User: The target is a bacterial YCII-related domain-containing protein.

Target sequence: MKKFLVLYQSTVPASEQMRHATPEQAKAGMDAWMSWAGRVGSGIVDMGSPVAAAAKLTGQDQIGAGNSQVGGYSILQAESKDALMGLLKNHPHFMAPGASIEVFEFLPMPGM

Starting minibinder: GILFRILPPGYNRADGKYFFQIVILDEDTGTETVRKYSADSIEELKKKLDEAVEELARLIEENP

Structure prediction before any mutation:
């Protein structure tokens, strides 16, 4: 089993995605996320959490506003990259504006 | 009126629970609130989602 960091990205921040959607329409999106989690099952190491860009440090004492498009993450496991791509096919995140998913394989020495 | 967004679900390793959050913005006051729901399983969380959606629908009807 290989482990992967999966980043969920959108071109529109979550706060700008707030709109006059009905509760039933929003529930459908949540149902899709929960159904995906059930289908992947043990392939999920950490379901993750929604996140918002907070800050960007580019050098000592150089702190700027966060402008990353990342709005959430998961940690998944699969036998190969191809198997992982199968788990992500038709992922519910793709309903978000300008949605993309970036995938990173964990290396033996994390944190560098 | 009321604007809202239901955020994707997550898992909190510290308490071992699945969760989701609803962000609610009251356009008249500018007040933003967050409602958090958690459960021991996805199936229990789905039941809480049903209840949360009913509560949210009532809030929207009461604040046109």
């Amino acid at each position: 089993m290989k482990k992967f960091l999966v980043l969920y990205q959108s071109t529109v921040p979550a706060s700008e995605q707030m709109r006059h959607a009905t509760p039933e329409q929003a529930k459908a999106g949540m149902d899709a996320w929960m159904s995906w989690a059930g289908r992947v099952g043990s392939g999920i190491v950490d379901m993750g959490s929604p996140v918002a860009a907070a800050a960007k440090l580019t050098g000592q004492d150089q702190i700027g506003a966060g402008n990353s498009q990342v709005g959430g993450y998961s940690i998944l496991q699969a036998e190969s990259k191809d198997a992982l791509m199968g788990l992500l096919k038709n992922h519910p995140h793709f309903m978000a504006p300008g949605a993309s998913i970036e995938v990173f394989e964990f290396l033996p020495m994390p944190g560098m | 009126g009321i604007l809202f967004r239901i955020l994707p679900p997550g898992y909190n390793r510290a308490d071992g629970k699945y969760f989701f959050q609803i962000v609610i913005l009251d356009e008249d006051t500018g007040t933003e609130t967050v409602r958090k729901y958690s459960a021991d399983s996805i199936e229990e969380l789905k039941k809480k989602l049903d209840e949360a959606v009913e509560e949210l629908a009532r809030l929207i009807e009461e604040n046109p």

All structures and outcomes here are computed predictions, with no lab measurement behind them.

What does the binder edit R5I do?

Expert: It is a predicted gain and becomes the template. In the binder's first strand, Ile5 packs against target Ala14, Gln17 and Met18, as arginine did. This largely nonpolar patch plausibly suits a compact hydrophobic side chain better than a long charged one.

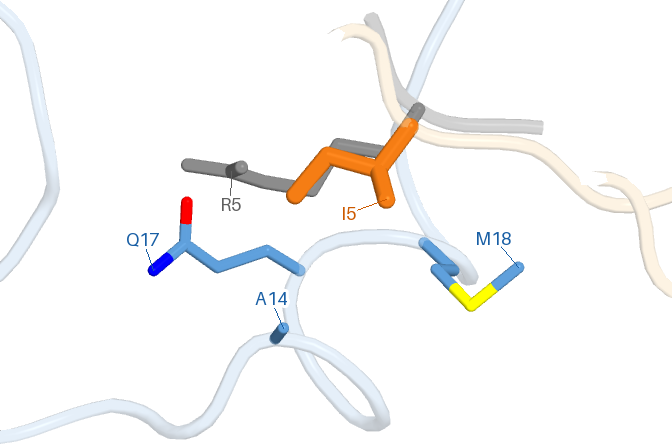
R5I beside target Ala14, Gln17 and Met18, with the old side chain gray, the new one orange and target residues blue. Here and below, any dashes link polar atoms that lie close in one sampled model; the discussion ignores those that don't recur across predictions.

User: What about L45I+K46R, in the helix?

Expert: The calculation strongly disfavors it. Both positions still touch target Met34, and Arg46 adds a salt bridge to target Asp31 and a hydrogen bond to Ser35. However, binder Leu3 loses target Met18, and binder Ile42 loses target Met47. Isoleucine's branching may disturb the helix packing, but the edits are not separated here.

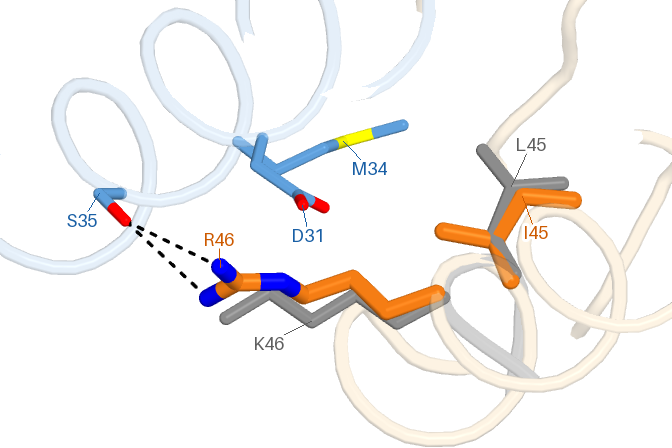
L45I+K46R with target Asp31, Met34 and Ser35.

User: And F4V+K46R?

Expert: This is a large predicted loss, with no reliable placement of the binder. In the template, binder Phe4 lies against target Ala21, Thr22, Pro23 and Ala26. Valine may be too small to cover that surface.

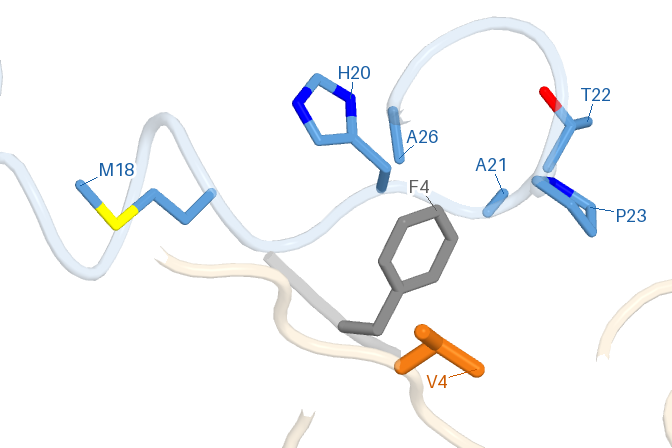
F4V near target Ala21, Thr22, Pro23 and Ala26.

User: How does P8D+Y11F fare?

Expert: It is computed to be unfavorable. Binder Asp8 keeps proline's packing on target Trp33 and adds a hydrogen bond to it, while Phe11 preserves the backbone hydrogen bond to target Gly48. The contacts do not explain the loss, though removing proline could loosen the loop.

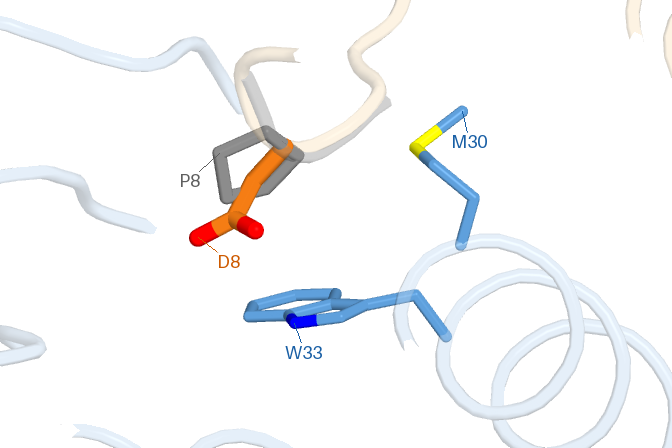
P8D with target Met30 and Trp33.

User: What happens with F4Y+F20T?

Expert: It is heavily disfavored by the calculation, which finds no convincing bound arrangement. Binder Phe4 gains a hydroxyl, and Phe20, which rested on target Met30, becomes small and polar. Either could upset the hydrophobic packing.

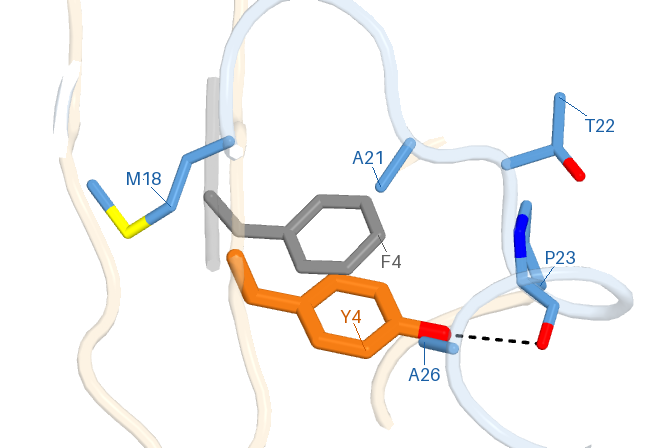
F4Y near target Met18, Ala21, Thr22, Pro23 and Ala26.

User: And P9Y+I42Q?

Expert: A large predicted loss. In the binder's loop, Tyr9 keeps target Met30 and Met47 and reaches Met34 and Ala37, but gives up Trp33, as does binder Pro8. Binder Gln42 only grazes target Met34, whereas isoleucine packed against both Met34 and Met47. This methionine-rich surface seems to prefer the original nonpolar pair.

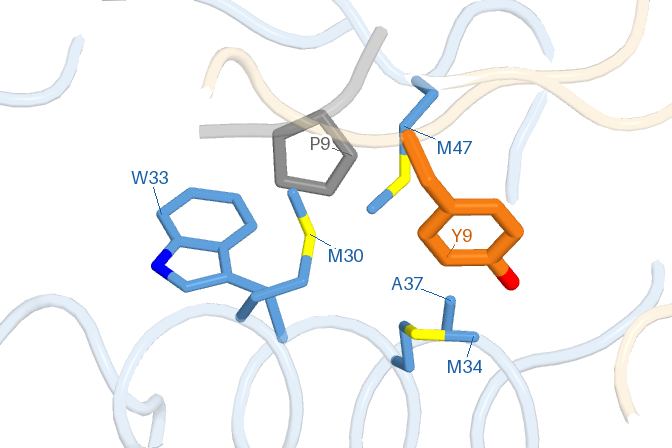
P9Y with target Met30, Trp33, Met34, Ala37 and Met47.

User: What does K46R+A57K give?

Expert: It is favored by the calculation and becomes the template. Binder Arg46 stays on target Met34 and adds hydrogen bonds to Ser35 and the Asp31 backbone. Farther along the binder's helix, Ala57 hardly reached target Pro23; lysine packs against it and forms a salt bridge with Glu24. Either edit may contribute. Since Arg46 is tolerated here, its earlier partners L45I and F4V look the likelier causes of those losses.

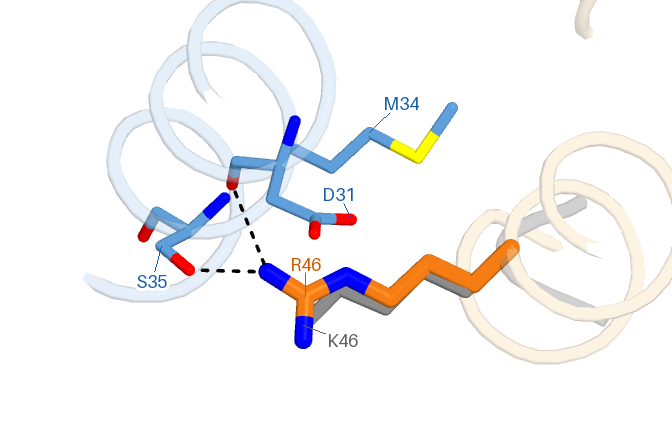
K46R with target Asp31, Met34 and Ser35.

User: How about I5F+F20V+V23W+I24V?

Expert: This is computed to be very unfavorable, and the binder's position becomes uncertain. The edits enlarge binder Ile5, shrink Phe20 over target Met30, and change two strand residues that only brushed target Met18. Crowding or lost packing could be responsible, but no single edit can be blamed.

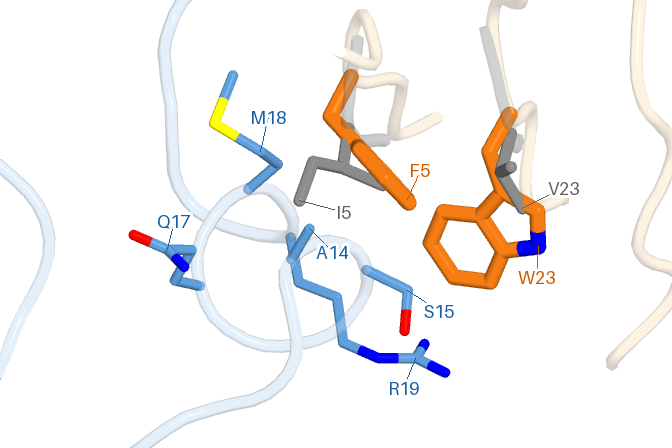
I5F+V23W near target Ala14, Gln17, Met18 and Arg19.

User: And R46Y+L49F?

Expert: The calculation disfavors it by a wide margin. Binder Tyr46 packs on target Met30, Asp31 and Met34 and hydrogen-bonds to Asp31, but loses the bond to Ser35. Binder Phe49 keeps target Met30 and trades Met34 for Lys27. Binder Phe4, Ile6 and Tyr18 also lose contacts, suggesting that the two rings push the surfaces out of fit.

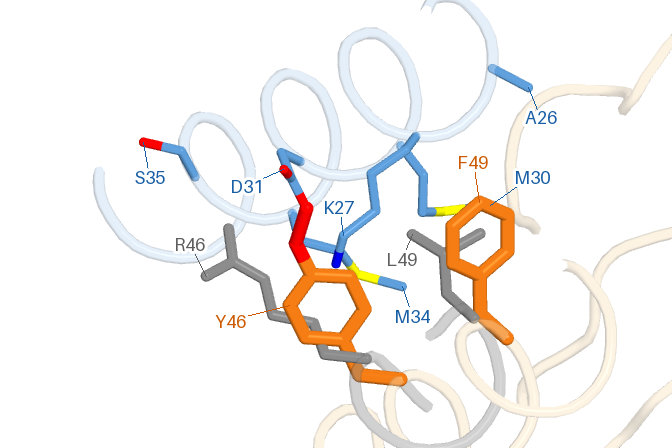
R46Y+L49F with target Lys27, Met30, Asp31, Met34 and Ser35.

User: What does I5H do?

Expert: It brings a large predicted loss. Binder His5 retains target Met18 but lets go of Ala14 and Gln17, and the backbone bond from binder Tyr11 to target Gly48 disappears. A flat, polar ring apparently fits this patch poorly, and as a lone edit it shows how sensitive the position is.

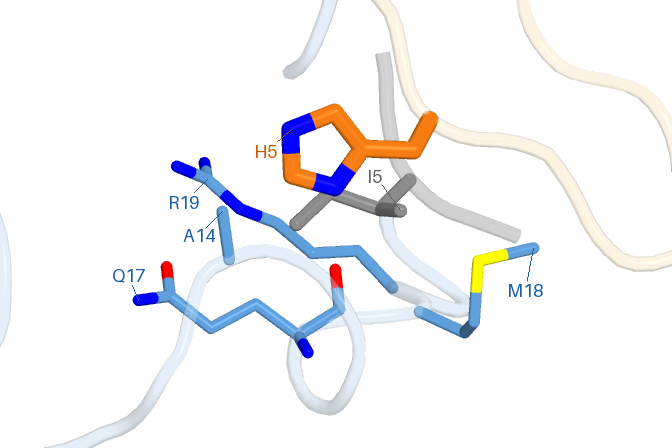
I5H with target Ala14, Gln17, Met18 and Arg19.

User: And D50Y?

Expert: It is computed to be about neutral, so the template stays. Binder Asp50's salt bridge with target Lys27 gives way to tyrosine packing on Lys27 and Asp31, with a hydrogen bond to Asp31. Binder Arg46 loses its bond to that residue's backbone. The exchanges may roughly cancel.

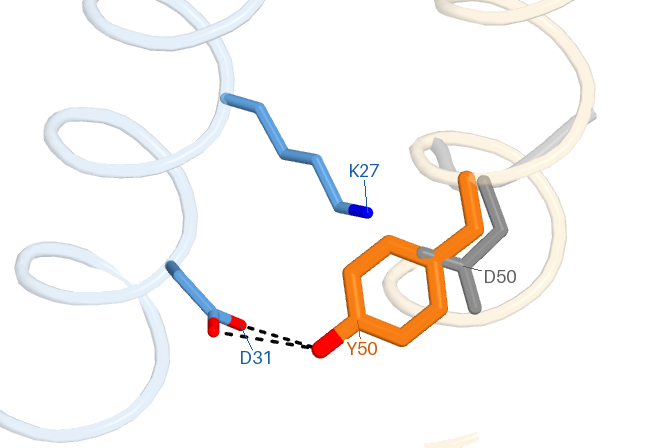
D50Y with target Lys27 and Asp31.

User: What about Y11Q+R13M+Q21L+D50Y?

Expert: This variant is a predicted gain and is the new template. Binder Gln11 keeps the backbone bond to target Gly48, and now packs on Met47 and hydrogen-bonds to its backbone. Binder Met13 lies against target Asp46, replacing arginine's salt bridge. Binder Leu21, like glutamine, scarcely meets target Pro50, and Tyr50 behaves as before. D50Y alone was neutral, so the benefit probably involves the other edits, perhaps Gln11's closer hold on the target loop.

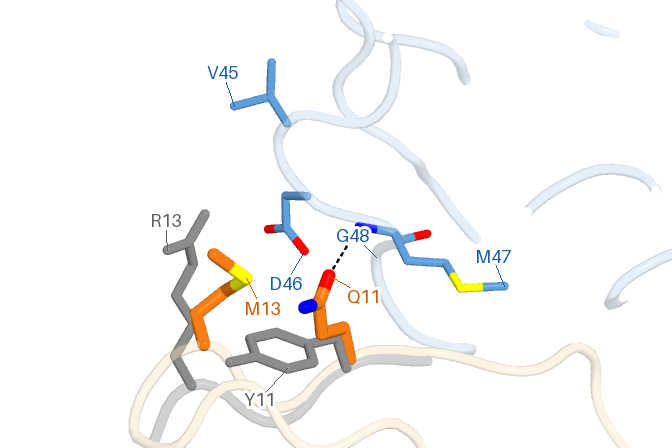
Y11Q+R13M with target Val45, Asp46, Met47 and Gly48.

User: How does G10V fare?

Expert: It is strongly disfavored by the calculation. Binder Gly10 lightly touched target Met47, Gly48 and Ser49, whereas valine makes no lasting contact. Binder Leu3 and Phe4 lose some packing too. Glycine probably permits a close approach or backbone shape that valine cannot.

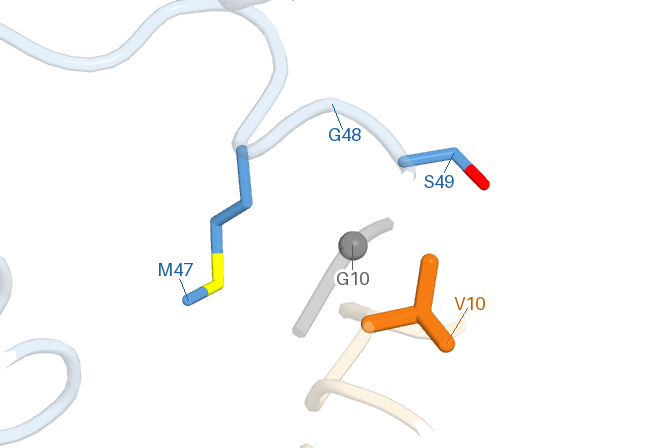
G10V near target Met47, Gly48 and Ser49.

User: And F4M+P8F?

Expert: The predicted loss is large. Of the ring's former partners, binder Met4 keeps only target Pro23. Binder Phe8 holds target Trp33 and reaches Met18, but binder Leu3 and Ile5 shed contacts. The first strand appears to slip, possibly because flexible methionine cannot replace a broad ring.

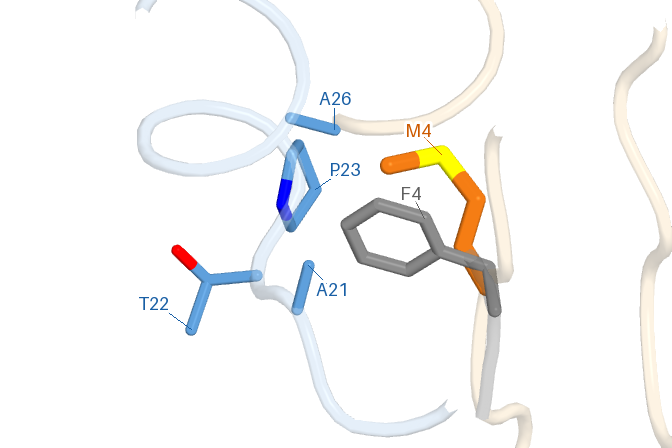
F4M with target Ala21, Thr22, Pro23 and Ala26, the old binder overlaid on the new pose.

User: What comes of L7D+M13R+L21P+K57A?

Expert: It is computed to be highly unfavorable. Binder Asp7 still meets target Pro50, but puts a charge against a nonpolar ring. Binder Arg13 only skims target Asp46 and Tyr73, Pro21 has no stable contact, and Ala57 loses the salt bridge to target Glu24. Proline may also distort the binder's strand, so several causes are possible.

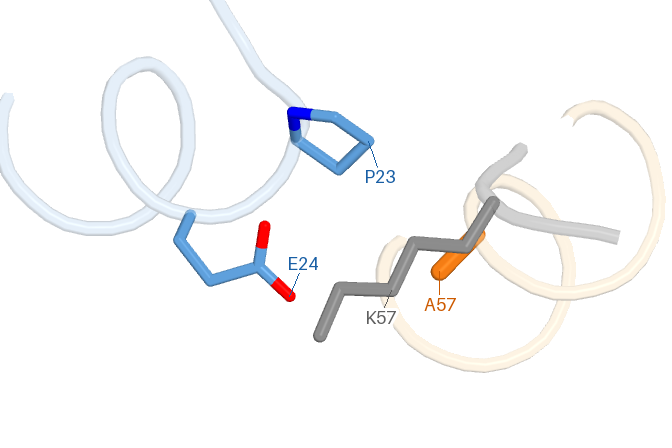
K57A with target Pro23 and Glu24.

User: And F4Y+F19L+R46N+K57M?

Expert: Again a large predicted loss. Binder Tyr4 hydrogen-bonds to the backbone of target Ala21 and Thr22, but packs only on Pro23. Binder Leu19 loses phenylalanine's contact with target Ser49 and Pro50. Binder Asn46 and Met57 drop the template's salt bridges to target Asp31 and Glu24, respectively. The new hydrogen bonds seemingly cannot repay those losses.

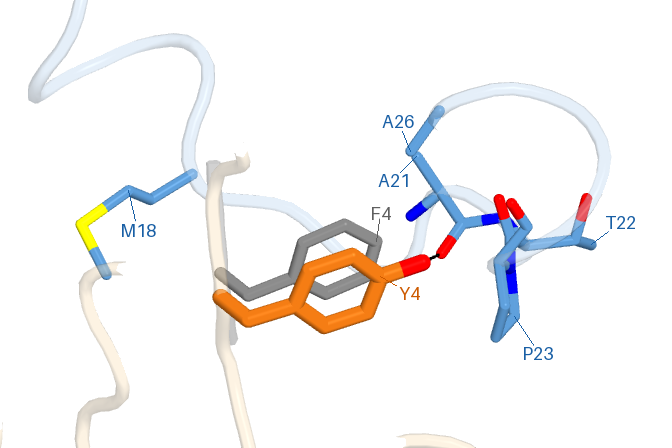
F4Y with target Met18, Ala21, Thr22, Pro23 and Ala26.

User: Which design is best overall, and what does this target want?

Expert: The best carries R5I+Y11Q+R13M+Q21L+K46R+D50Y+A57K, a large predicted gain over the start, with a confidently modelled interface.

Its sequence: GILFIILPPGQNMADGKYFFLIVILDEDTGTETVRKYSADSIEELRKKLYEAVEELKRLIEENP

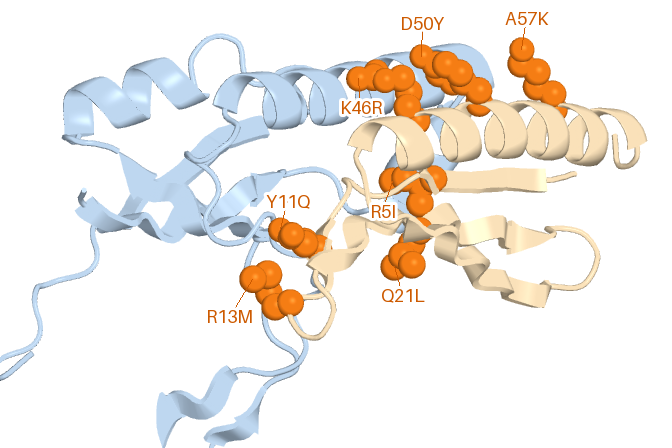
The final complex, with the target pale blue, the binder pale orange and side chains changed from the start as orange spheres.

The predictions favor a hydrophobic center with polar contacts around it. Binder Phe4 covers the target from Ala21 to Ala26, and compact, nonpolar Ile5 sits on Ala14, Gln17 and Met18. Binder Pro8 and Pro9 meet target Trp33, while Phe20, Ile42, Leu45 and Leu49 cover the target's Met30, Met34 and Met47 patch. Binder Phe19 rests on target Pro50.

Along the target's loop, the calculation favors glycine at binder position 10 and a design whose Gln11 bonds to the Met47 and Gly48 backbone. Long, positive side chains at binder positions 46 and 57 pair with target Asp31 and Glu24, and position 50 accepts aspartate or tyrosine.

The clearest edits to avoid are histidine at binder position 5 and valine at 10. Replacing Phe4, Phe20 or the loop prolines, or putting rings at 46 and 49, is also disfavored, though that evidence comes only from combined edits. Extra hydrogen bonds bring no predicted gain in the variants that give up central packing.